# Editing a nanobody against excinuclease ABC subunit C

The surface this nanobody covered on bacterial excinuclease ABC subunit C, a DNA repair protein, combined a helical patch bearing exposed hydrophobic side chains with neighbouring loops rich in polar and charged residues.

Target sequence, possibly a single domain: MSEALKEEAREILETLSLTSFESCYPLSRDFETVPSNPGFYAFRHRRKGILYIGIGNNLRRRFRNGHKALSWAFVDRLDSDDVRIAIVEMGRRTPLEVEYLETRMIQSARPGYNTRMK

Starting nanobody: QVQLVETGGGLVQAGGSLRLSCAASGNISGIFFMGWFRQAPGKQRELVAAIFRGGNTDYADSVKGRFTISRDNTKGSVYLQMNSLKPEDTAVYYCAAAVYVTPTKLTAYWGRGTQVTVSS

Structure prediction before any mutation:
Amino acid sequence: MSEALKEEAREILETLSLTSFESCYPLSRDFETVPSNPGFYAFRHRRKGILYIGIGNNLRRRFRNGHKALSWAFVDRLDSDDVRIAIVEMGRRTPLEVEYLETRMIQSARPGYNTRMK
Amino acid sequence: QVQLVETGGGLVQAGGSLRLSCAASGNISGIFFMGWFRQAPGKQRELVAAIFRGGNTDYADSVKGRFTISRDNTKGSVYLQMNSLKPEDTAVYYCAAAVYVTPTKLTAYWGRGTQVTVSS
Repeated sequence: MSEALKEEAREILETLSLTSFESCYPLSRDFETVPSNPGFYAFRHRRKGILYIGIGNNLRRRFRNGHKALSWAFVDRLDSDDVRIAIVEMGRRTPLEVEYLETRMIQSARPGYNTRMK
Repeated sequence: QVQLVETGGGLVQAGGSLRLSCAASGNISGIFFMGWFRQAPGKQRELVAAIFRGGNTDYADSVKGRFTISRDNTKGSVYLQMNSLKPEDTAVYYCAAAVYVTPTKLTAYWGRGTQVTVSS
């Protein structure tokens, strides 16, 4: 179980990190292109990589309602054309598995906005 | 284009209160969030409080419980109620908005700032 979850966290992080930037979801008005499903996500910068890692039960609503990482991107004066969202759907994972996977990915990637916001 | 005008700054004694107002005009239908940022001499600009179109709010830890951001949904105006002010709250306070200028492009607009000075 623990070794399988470690491997799964690595695989999800790899997808969040390596999905081509052009395939990631843009910061569209009302986030209409983003699925409404539960999932893992990363705010990706075209050149800086992963800015933030998180989870949500309804990803479109999570972003449409406002997200602290976007306020930090604003403070840093990042161009919105250079920020997109990578997504991995959550599937049939238990809440404890989801918490472990998120924590492991954040510990591994150390995204600047996760660290700054804590 | 969006224009932001701050009012309500000034000099106040420690423990006192101020209310900042920010009036937005122009193409305000695309506002994704509005907020207040501050910069004290020799320090980096920091977020004080933000309110997003969906109603979520965000506050700096240093102001939680003392400051409240609110919005007049009919006018696009944003307010910052600042209570229990401390000398360390002394700064220039800027209103800012992130606005969709196309369906996929957010652009930042900033006000000129208003000085808040808290004396001991």

All structures and outcomes below were computed, and none was checked by experiment. Numbering runs sequentially along each chain, without an antibody scheme. Each step was made on, and compared with, the best design so far, called the reference.

## The CDRs along the target's loops

The first step, G30S in CDR1, gave predicted binding on par with the starting design. The binder's Gly30 had only grazed target Arg29, whereas serine formed a hydrogen bond to it. Meanwhile, the binder's Phe33 lost its packing against target Ser71. Surface hydrogen bonds compete with water, which may explain the lack of a net gain. The reference stayed unchanged.

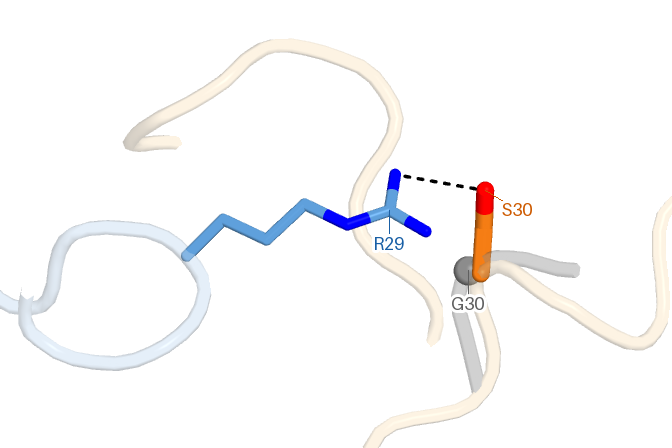
G30S beside target Arg29, with the old side chain in gray, the new one in orange and target residues in blue. In every panel, a dashed line is a polar contact in that particular model; some don't hold up in repeat predictions, and the text doesn't count them.

A98Y/K105T in CDR3 probably impaired binding, going by the prediction. The binder's Ala98 had rested against target Phe74, and its Lys105 had formed salt bridges with target Asp79 and Asp81. The variant could not be placed reliably on the target. Crowding by tyrosine and loss of the positive charge were both plausible causes, but this step could not separate them.

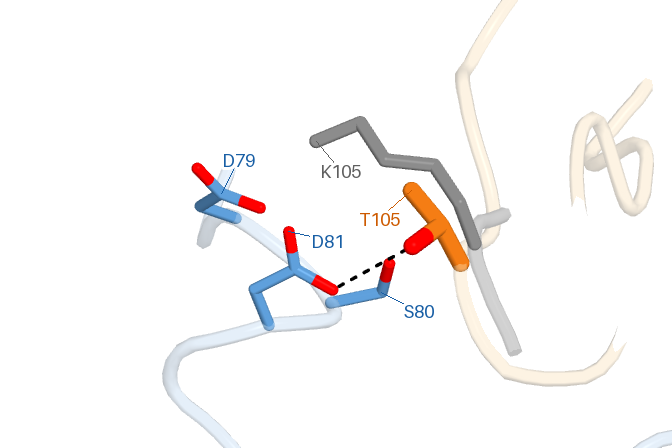
K105T with target Asp79, Ser80 and Asp81.

Modelled binding for T104M/K105L seemed far weaker than for the reference. The binder's Thr104 had lain against target Ser28, next to the salt bridges made by its Lys105. No dependable complex emerged. Leucine cannot pair with aspartates, and methionine may have been too long for its site, so either edit could have contributed.

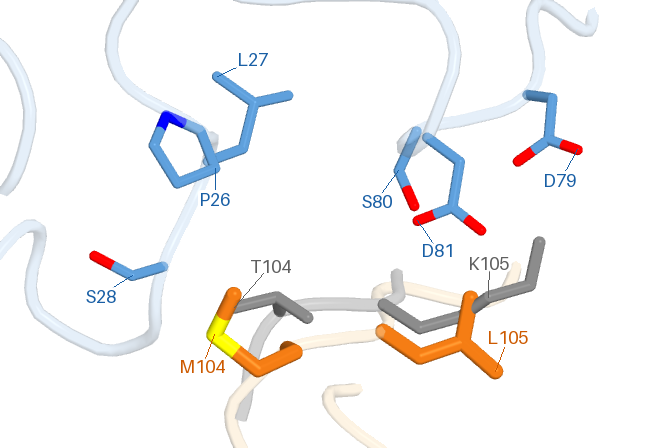
T104M/K105L with target Pro26 to Ser28 and Asp79 to Asp81.

With D58H in CDR2, the binder appeared to match the reference in predicted binding. Aspartate and histidine both leaned on target Lys68. Here, apparently, another polar side chain could do the job without a negative charge. The edit was not kept.

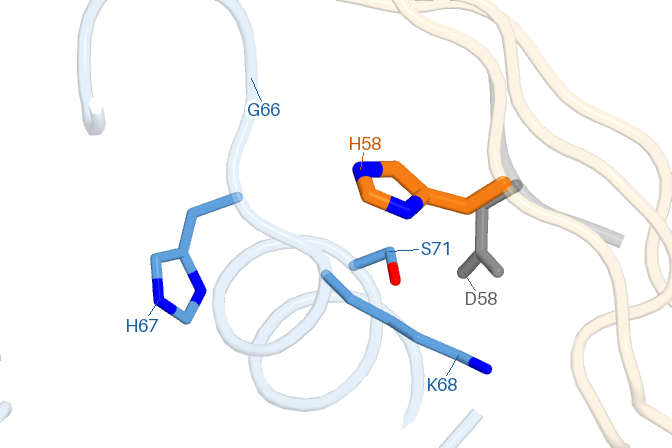
D58H with target Gly66, His67, Lys68 and Ser71.

The Y100K variant was expected to bind far more weakly than the reference. In CDR3, Tyr100 had hydrogen-bonded to the backbone of target Leu27 and Ser28 while covering both residues and target Arg29. The lysine variant had no trustworthy placement. Presumably it missed the ring's broad packing surface, and a positive charge near that arginine may have added to the cost.

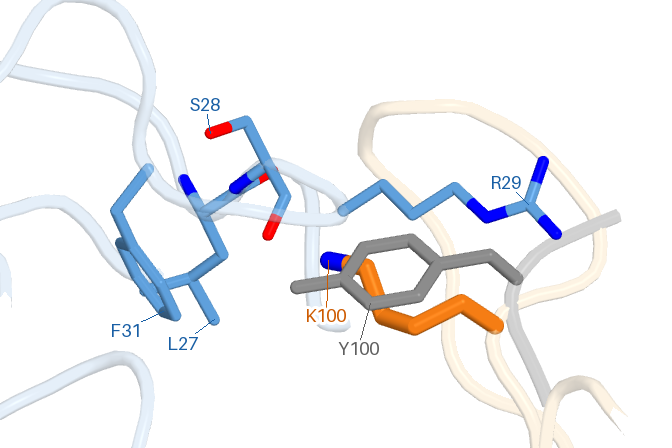
Y100K with target Leu27, Ser28, Arg29 and Phe31.

N56K in CDR2 probably weakened binding, as modelled. The binder's Asn56 had nestled against target Asn65 and hydrogen-bonded to its backbone. Lysine gave up both contacts and brought its charge close to target Arg62, apparently trading a good polar fit for repulsion.

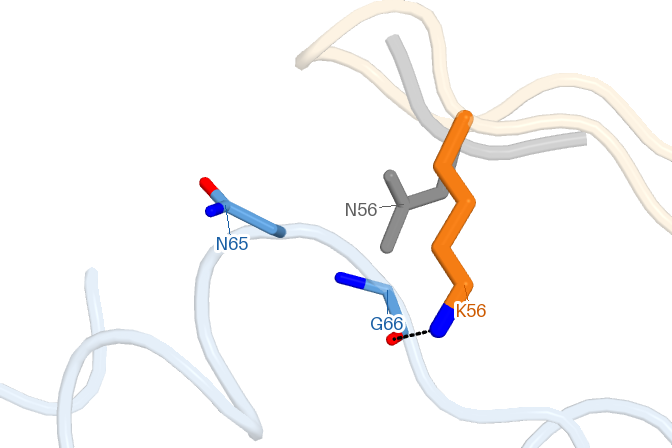
N56K with target Asn65 and Gly66.

## CDR3 and CDR1 around target Phe74

Predicted binding for A108P, late in CDR3, seemed stronger than for the reference. Both alanine and proline sat against target Phe74, and elsewhere the binder's Phe52 lost contact with target His67, so the contacts alone did not explain the gain. Proline restricts the backbone and may have steadied the loop while offering a compact nonpolar face to the aromatic ring. A108P became part of the reference.

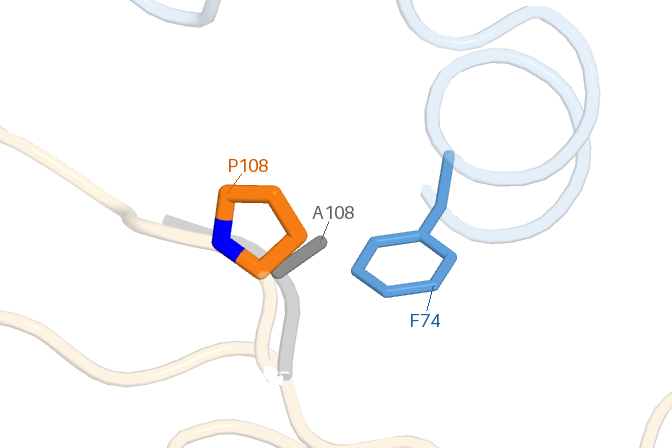
A108P with target Phe74.

With A97F in CDR3, the binder appeared to fall short of this new reference in computed binding. Its Ala97 had only brushed target Phe74, and phenylalanine found no consistent partner. The binder's Phe32 and Phe52 picked up target Gly66 and His67, respectively, but its Asn56 lost packing with target Asn65 and a hydrogen bond to the backbone of target Gly66. The added bulk may have disturbed the neighbouring binder loops.

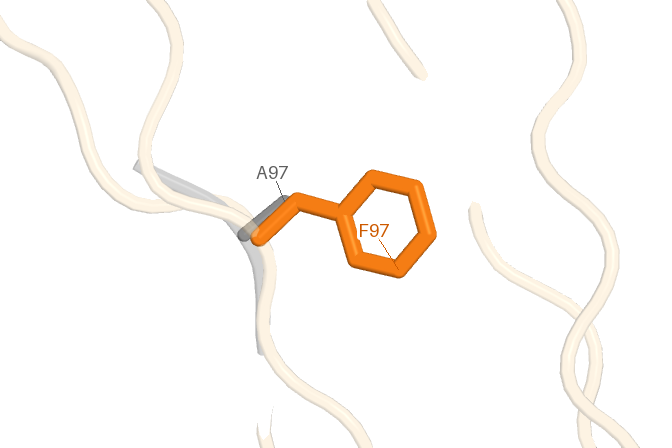
A97F, with no target residue near enough to be drawn.

The T104S/L106Q variant was predicted to bind much more weakly than the reference. The binder's Thr104 had touched target Ser28, and the backbone of its Leu106 had hydrogen-bonded to target Ser80. The new complex was too uncertain to read. Both edits reduced the nonpolar character of this CDR3 stretch, possibly loosening it, but their separate shares were unclear.

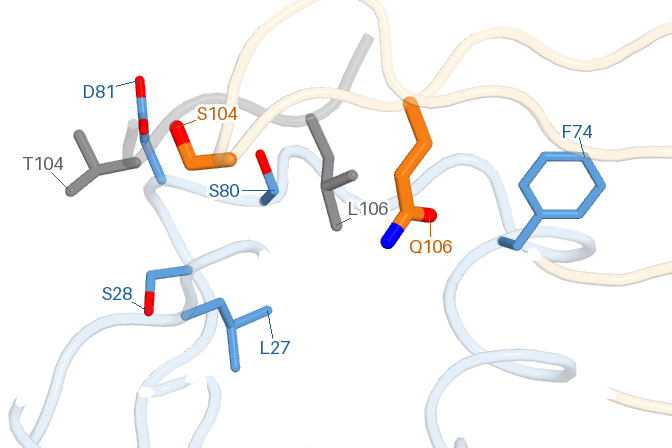
T104S/L106Q with target Leu27, Ser28, Phe74, Ser80 and Asp81.

P108L probably impaired binding, according to the prediction. Leucine only skimmed target Phe74, where proline had fitted closely. The binder's Leu106 gained contact with that ring, but its Ala96 and framework residues Phe37 and Trp110 all lost theirs. Since alanine and proline both packed here, the longer leucine may have prised open the pocket around the ring.

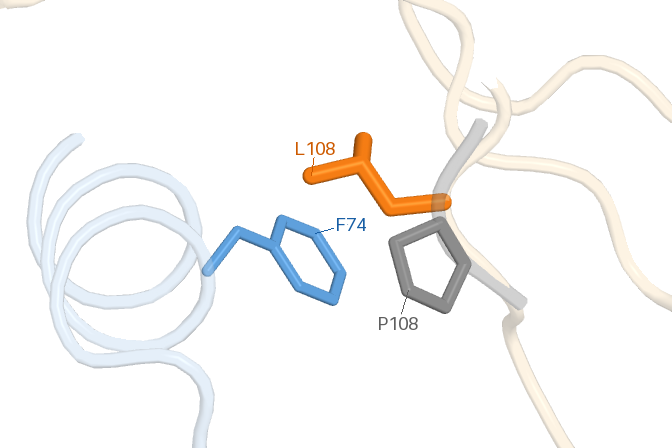
P108L with target Phe74.

Computed binding for F33Y/P108A seemed far weaker than for the reference. The binder's Phe33, in CDR1, and its Pro108 had both pressed against target Phe74, and the variant yielded no reliable arrangement. Restoring alanine undid an earlier gain. A tyrosine hydroxyl in this hydrophobic cluster may have cost more, although F33Y was not tested alone.

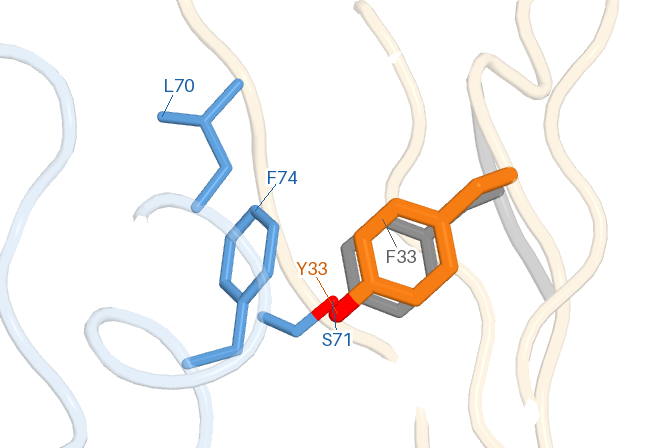
F33Y with target Leu70, Ser71 and Phe74.

With G30S/F33L in place, the binder was predicted to outbind the reference. Its Ser30 again hydrogen-bonded to target Arg29, while its Leu33 met target Phe74 more lightly than phenylalanine had. In CDR2, Phe52 regained target His67, and Asn56 settled against target Gly66 and now bonded to the backbone of target Asn65 through its own backbone.

G30S alone had been neutral on the starting design, which pointed to F33L or to the combination. A smaller side chain may have let CDR2 seat better. Both edits joined A108P in the reference.

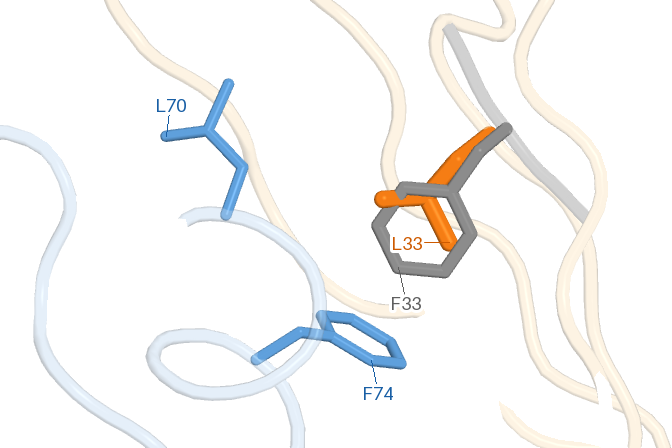
F33L with target Leu70 and Phe74.

## The CDR2 and CDR3 flanks

The D58L variant was expected to bind far more weakly than the reference. By now the binder's Asp58 was hydrogen-bonding to target Ser71 as well as touching target Lys68. Leucine kept only the latter contact. The binder's Asn56 also lost packing with target Gly66, though it gained a bond to the backbone of target Asn65. Given the earlier tolerance of histidine, this site seemed to need polarity more than charge itself.

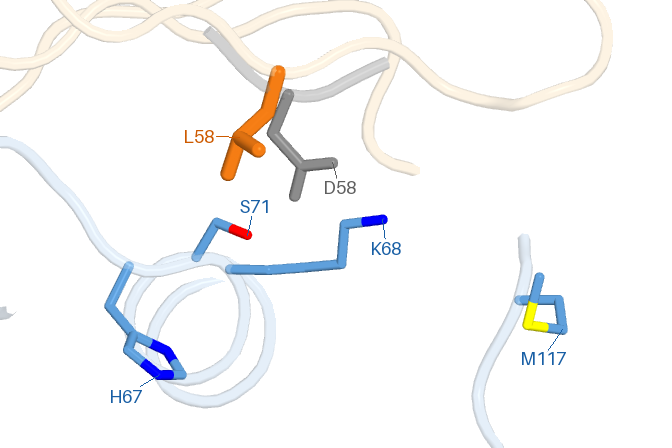
D58L with target His67, Lys68, Ser71 and Met117.

Y100W probably reduced binding, as computed. Tryptophan covered target Leu27, Ser28 and Arg29 but lacked tyrosine's hydrogen bonds to the target backbone. The binder's Thr104 also lost target Pro26, and its Asn56 lost some contacts with target Asn65 and Gly66. Read alongside Y100K, this suggested that an aromatic ring did part of the job and tyrosine's hydroxyl completed the fit.

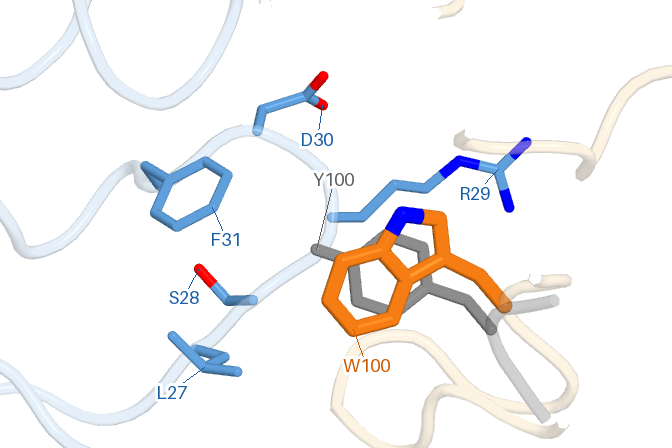
Y100W with the target stretch from Leu27 to Phe31.

Modelled binding for T104S alone seemed weaker than for the reference. Threonine had fitted against target Pro26 and Ser28, whereas serine made only glancing contacts with target Leu27, Ser28, Ser80 and Asp81. An added bond from the binder's Asn56 to the backbone of target Asn65 did not make up for it. Serine keeps the hydroxyl, so threonine's methyl group was the likely source of the snug fit.

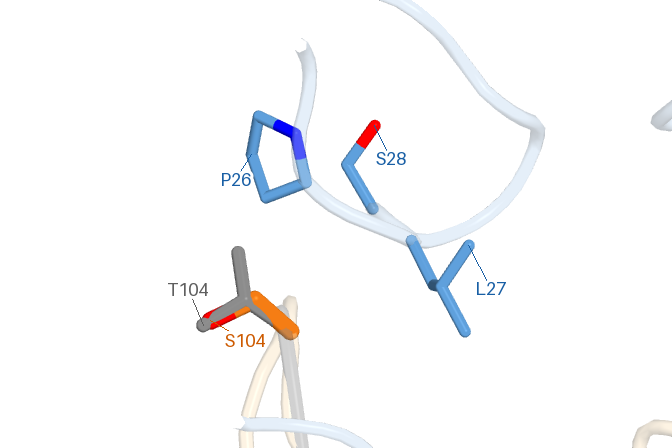
T104S with target Pro26, Leu27 and Ser28.

With N56Q/D58L, the binder appeared to fall far below the reference in predicted binding. Its Gln56 still touched target Asn65 but lost asparagine's hydrogen bonds and its packing with target Gly66. Its Leu58 left target Lys68 and merely grazed target Ser71, while its Asp61 gained contact with target Lys118. D58L alone had already caused a large drop, so the cost of glutamine remained unknown.

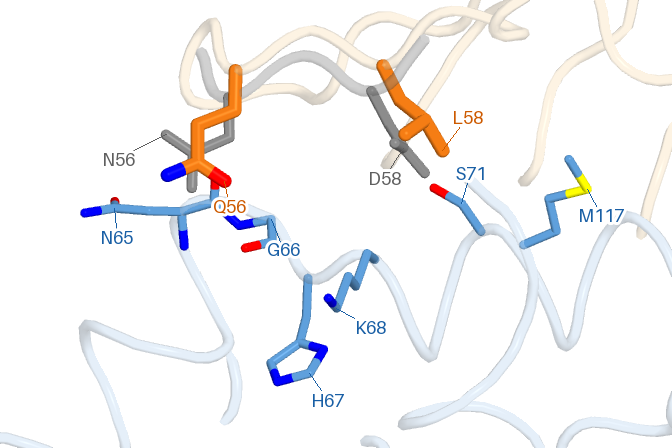
N56Q/D58L with target Asn65 to Lys68, Ser71 and Met117.

The T57I variant was predicted to bind more strongly than the reference. Neither threonine nor isoleucine at this CDR2 position made lasting contact with the target, but the adjacent binder residue Asp58 gained a salt bridge to target Lys118. The benefit was presumably indirect, with isoleucine adjusting or steadying the strand that presented the aspartate. T57I was carried forward.

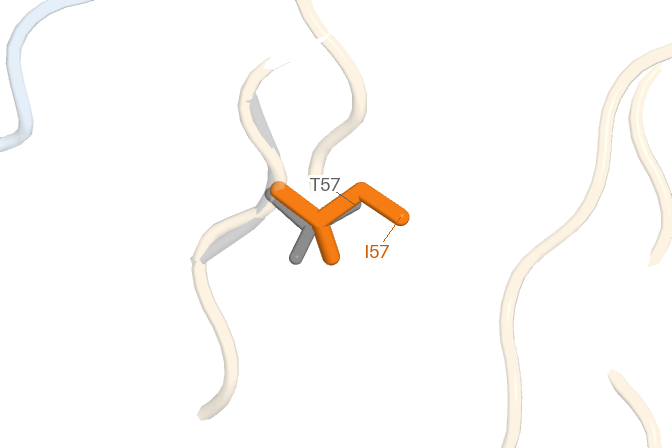
T57I, with no target residue within drawing range.

A97M/Y100E probably impaired binding severely, judging by the prediction. The binder's Ala97 had scarcely reached target Phe74, while its Tyr100 had bonded to the backbone of target Leu27 and Ser28 and lain against target Arg29. No credible complex was obtained. Glutamate removed the ring and methionine added bulk, and both positions had already proved sensitive, so neither edit could take the blame alone.

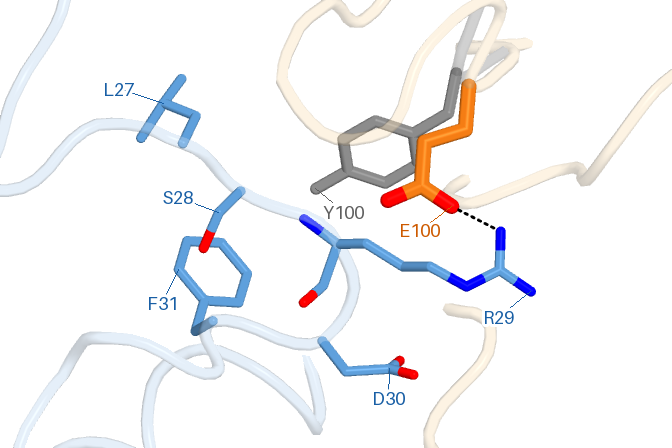
Y100E with the target stretch from Leu27 to Phe31.

Computed binding for L106K seemed far weaker than for the reference. The backbone hydrogen bond from the binder's Leu106 to target Ser80 disappeared, lysine found no stable partner, and the nanobody shifted on the target. Binder residues Ser30, Phe32 and Asp58 lost their interactions with target Arg29, Phe31 and Lys118, respectively, although CDR2 gained contacts with target Ser71 and Asn65. Leucine's side chain may have held the loop where its backbone could bond.

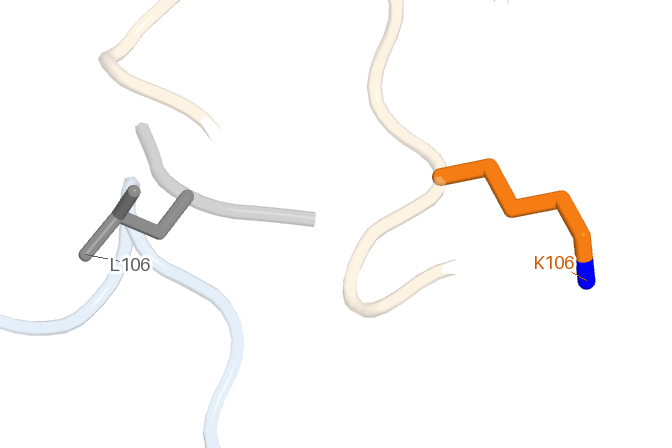
L106K, with the old binder overlaid on the new pose and no target residue close enough to be drawn.

## What this surface wanted from a binder

The best design carried G30S/F33L/T57I/A108P. It was predicted to bind far better than the start, with a confidently modelled interface.

Final nanobody: QVQLVETGGGLVQAGGSLRLSCAASGNISSIFLMGWFRQAPGKQRELVAAIFRGGNIDYADSVKGRFTISRDNTKGSVYLQMNSLKPEDTAVYYCAAAVYVTPTKLTPYWGRGTQVTVSS

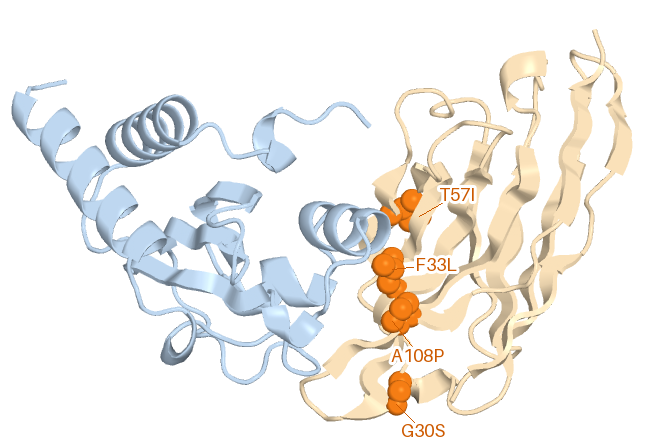
The whole final complex, with the target in pale blue, the binder in pale orange and side chains that differ from the start as orange spheres.

The predictions favored a close-fitting hydrophobic pocket around target Phe74, built from binder residues Leu33, Phe37, Ala96, Ala98, Pro108 and Trp110. Compact proline did best at binder position 108, and every variant that enlarged the alanines at 97 or 98 fared worse.

Along the target's loops, they favored keeping the binder's CDR3 contacts: Tyr100 for packing and hydrogen bonds to the target backbone, Thr104 for a snug fit, and nonpolar Leu106 with its backbone bonded to target Ser80. The binder's Lys105 complemented target Asp79 and Asp81, though it was never edited alone.

In CDR2, they favored Asn56 against the backbone of target Asn65 and Gly66, isoleucine as indirect support at binder position 57, and a polar residue at 58, where aspartate reached target Ser71 and Lys118. The binder changes to avoid were extra bulk around the pocket, leucine at 58, and lysine at 56, 100 or 106.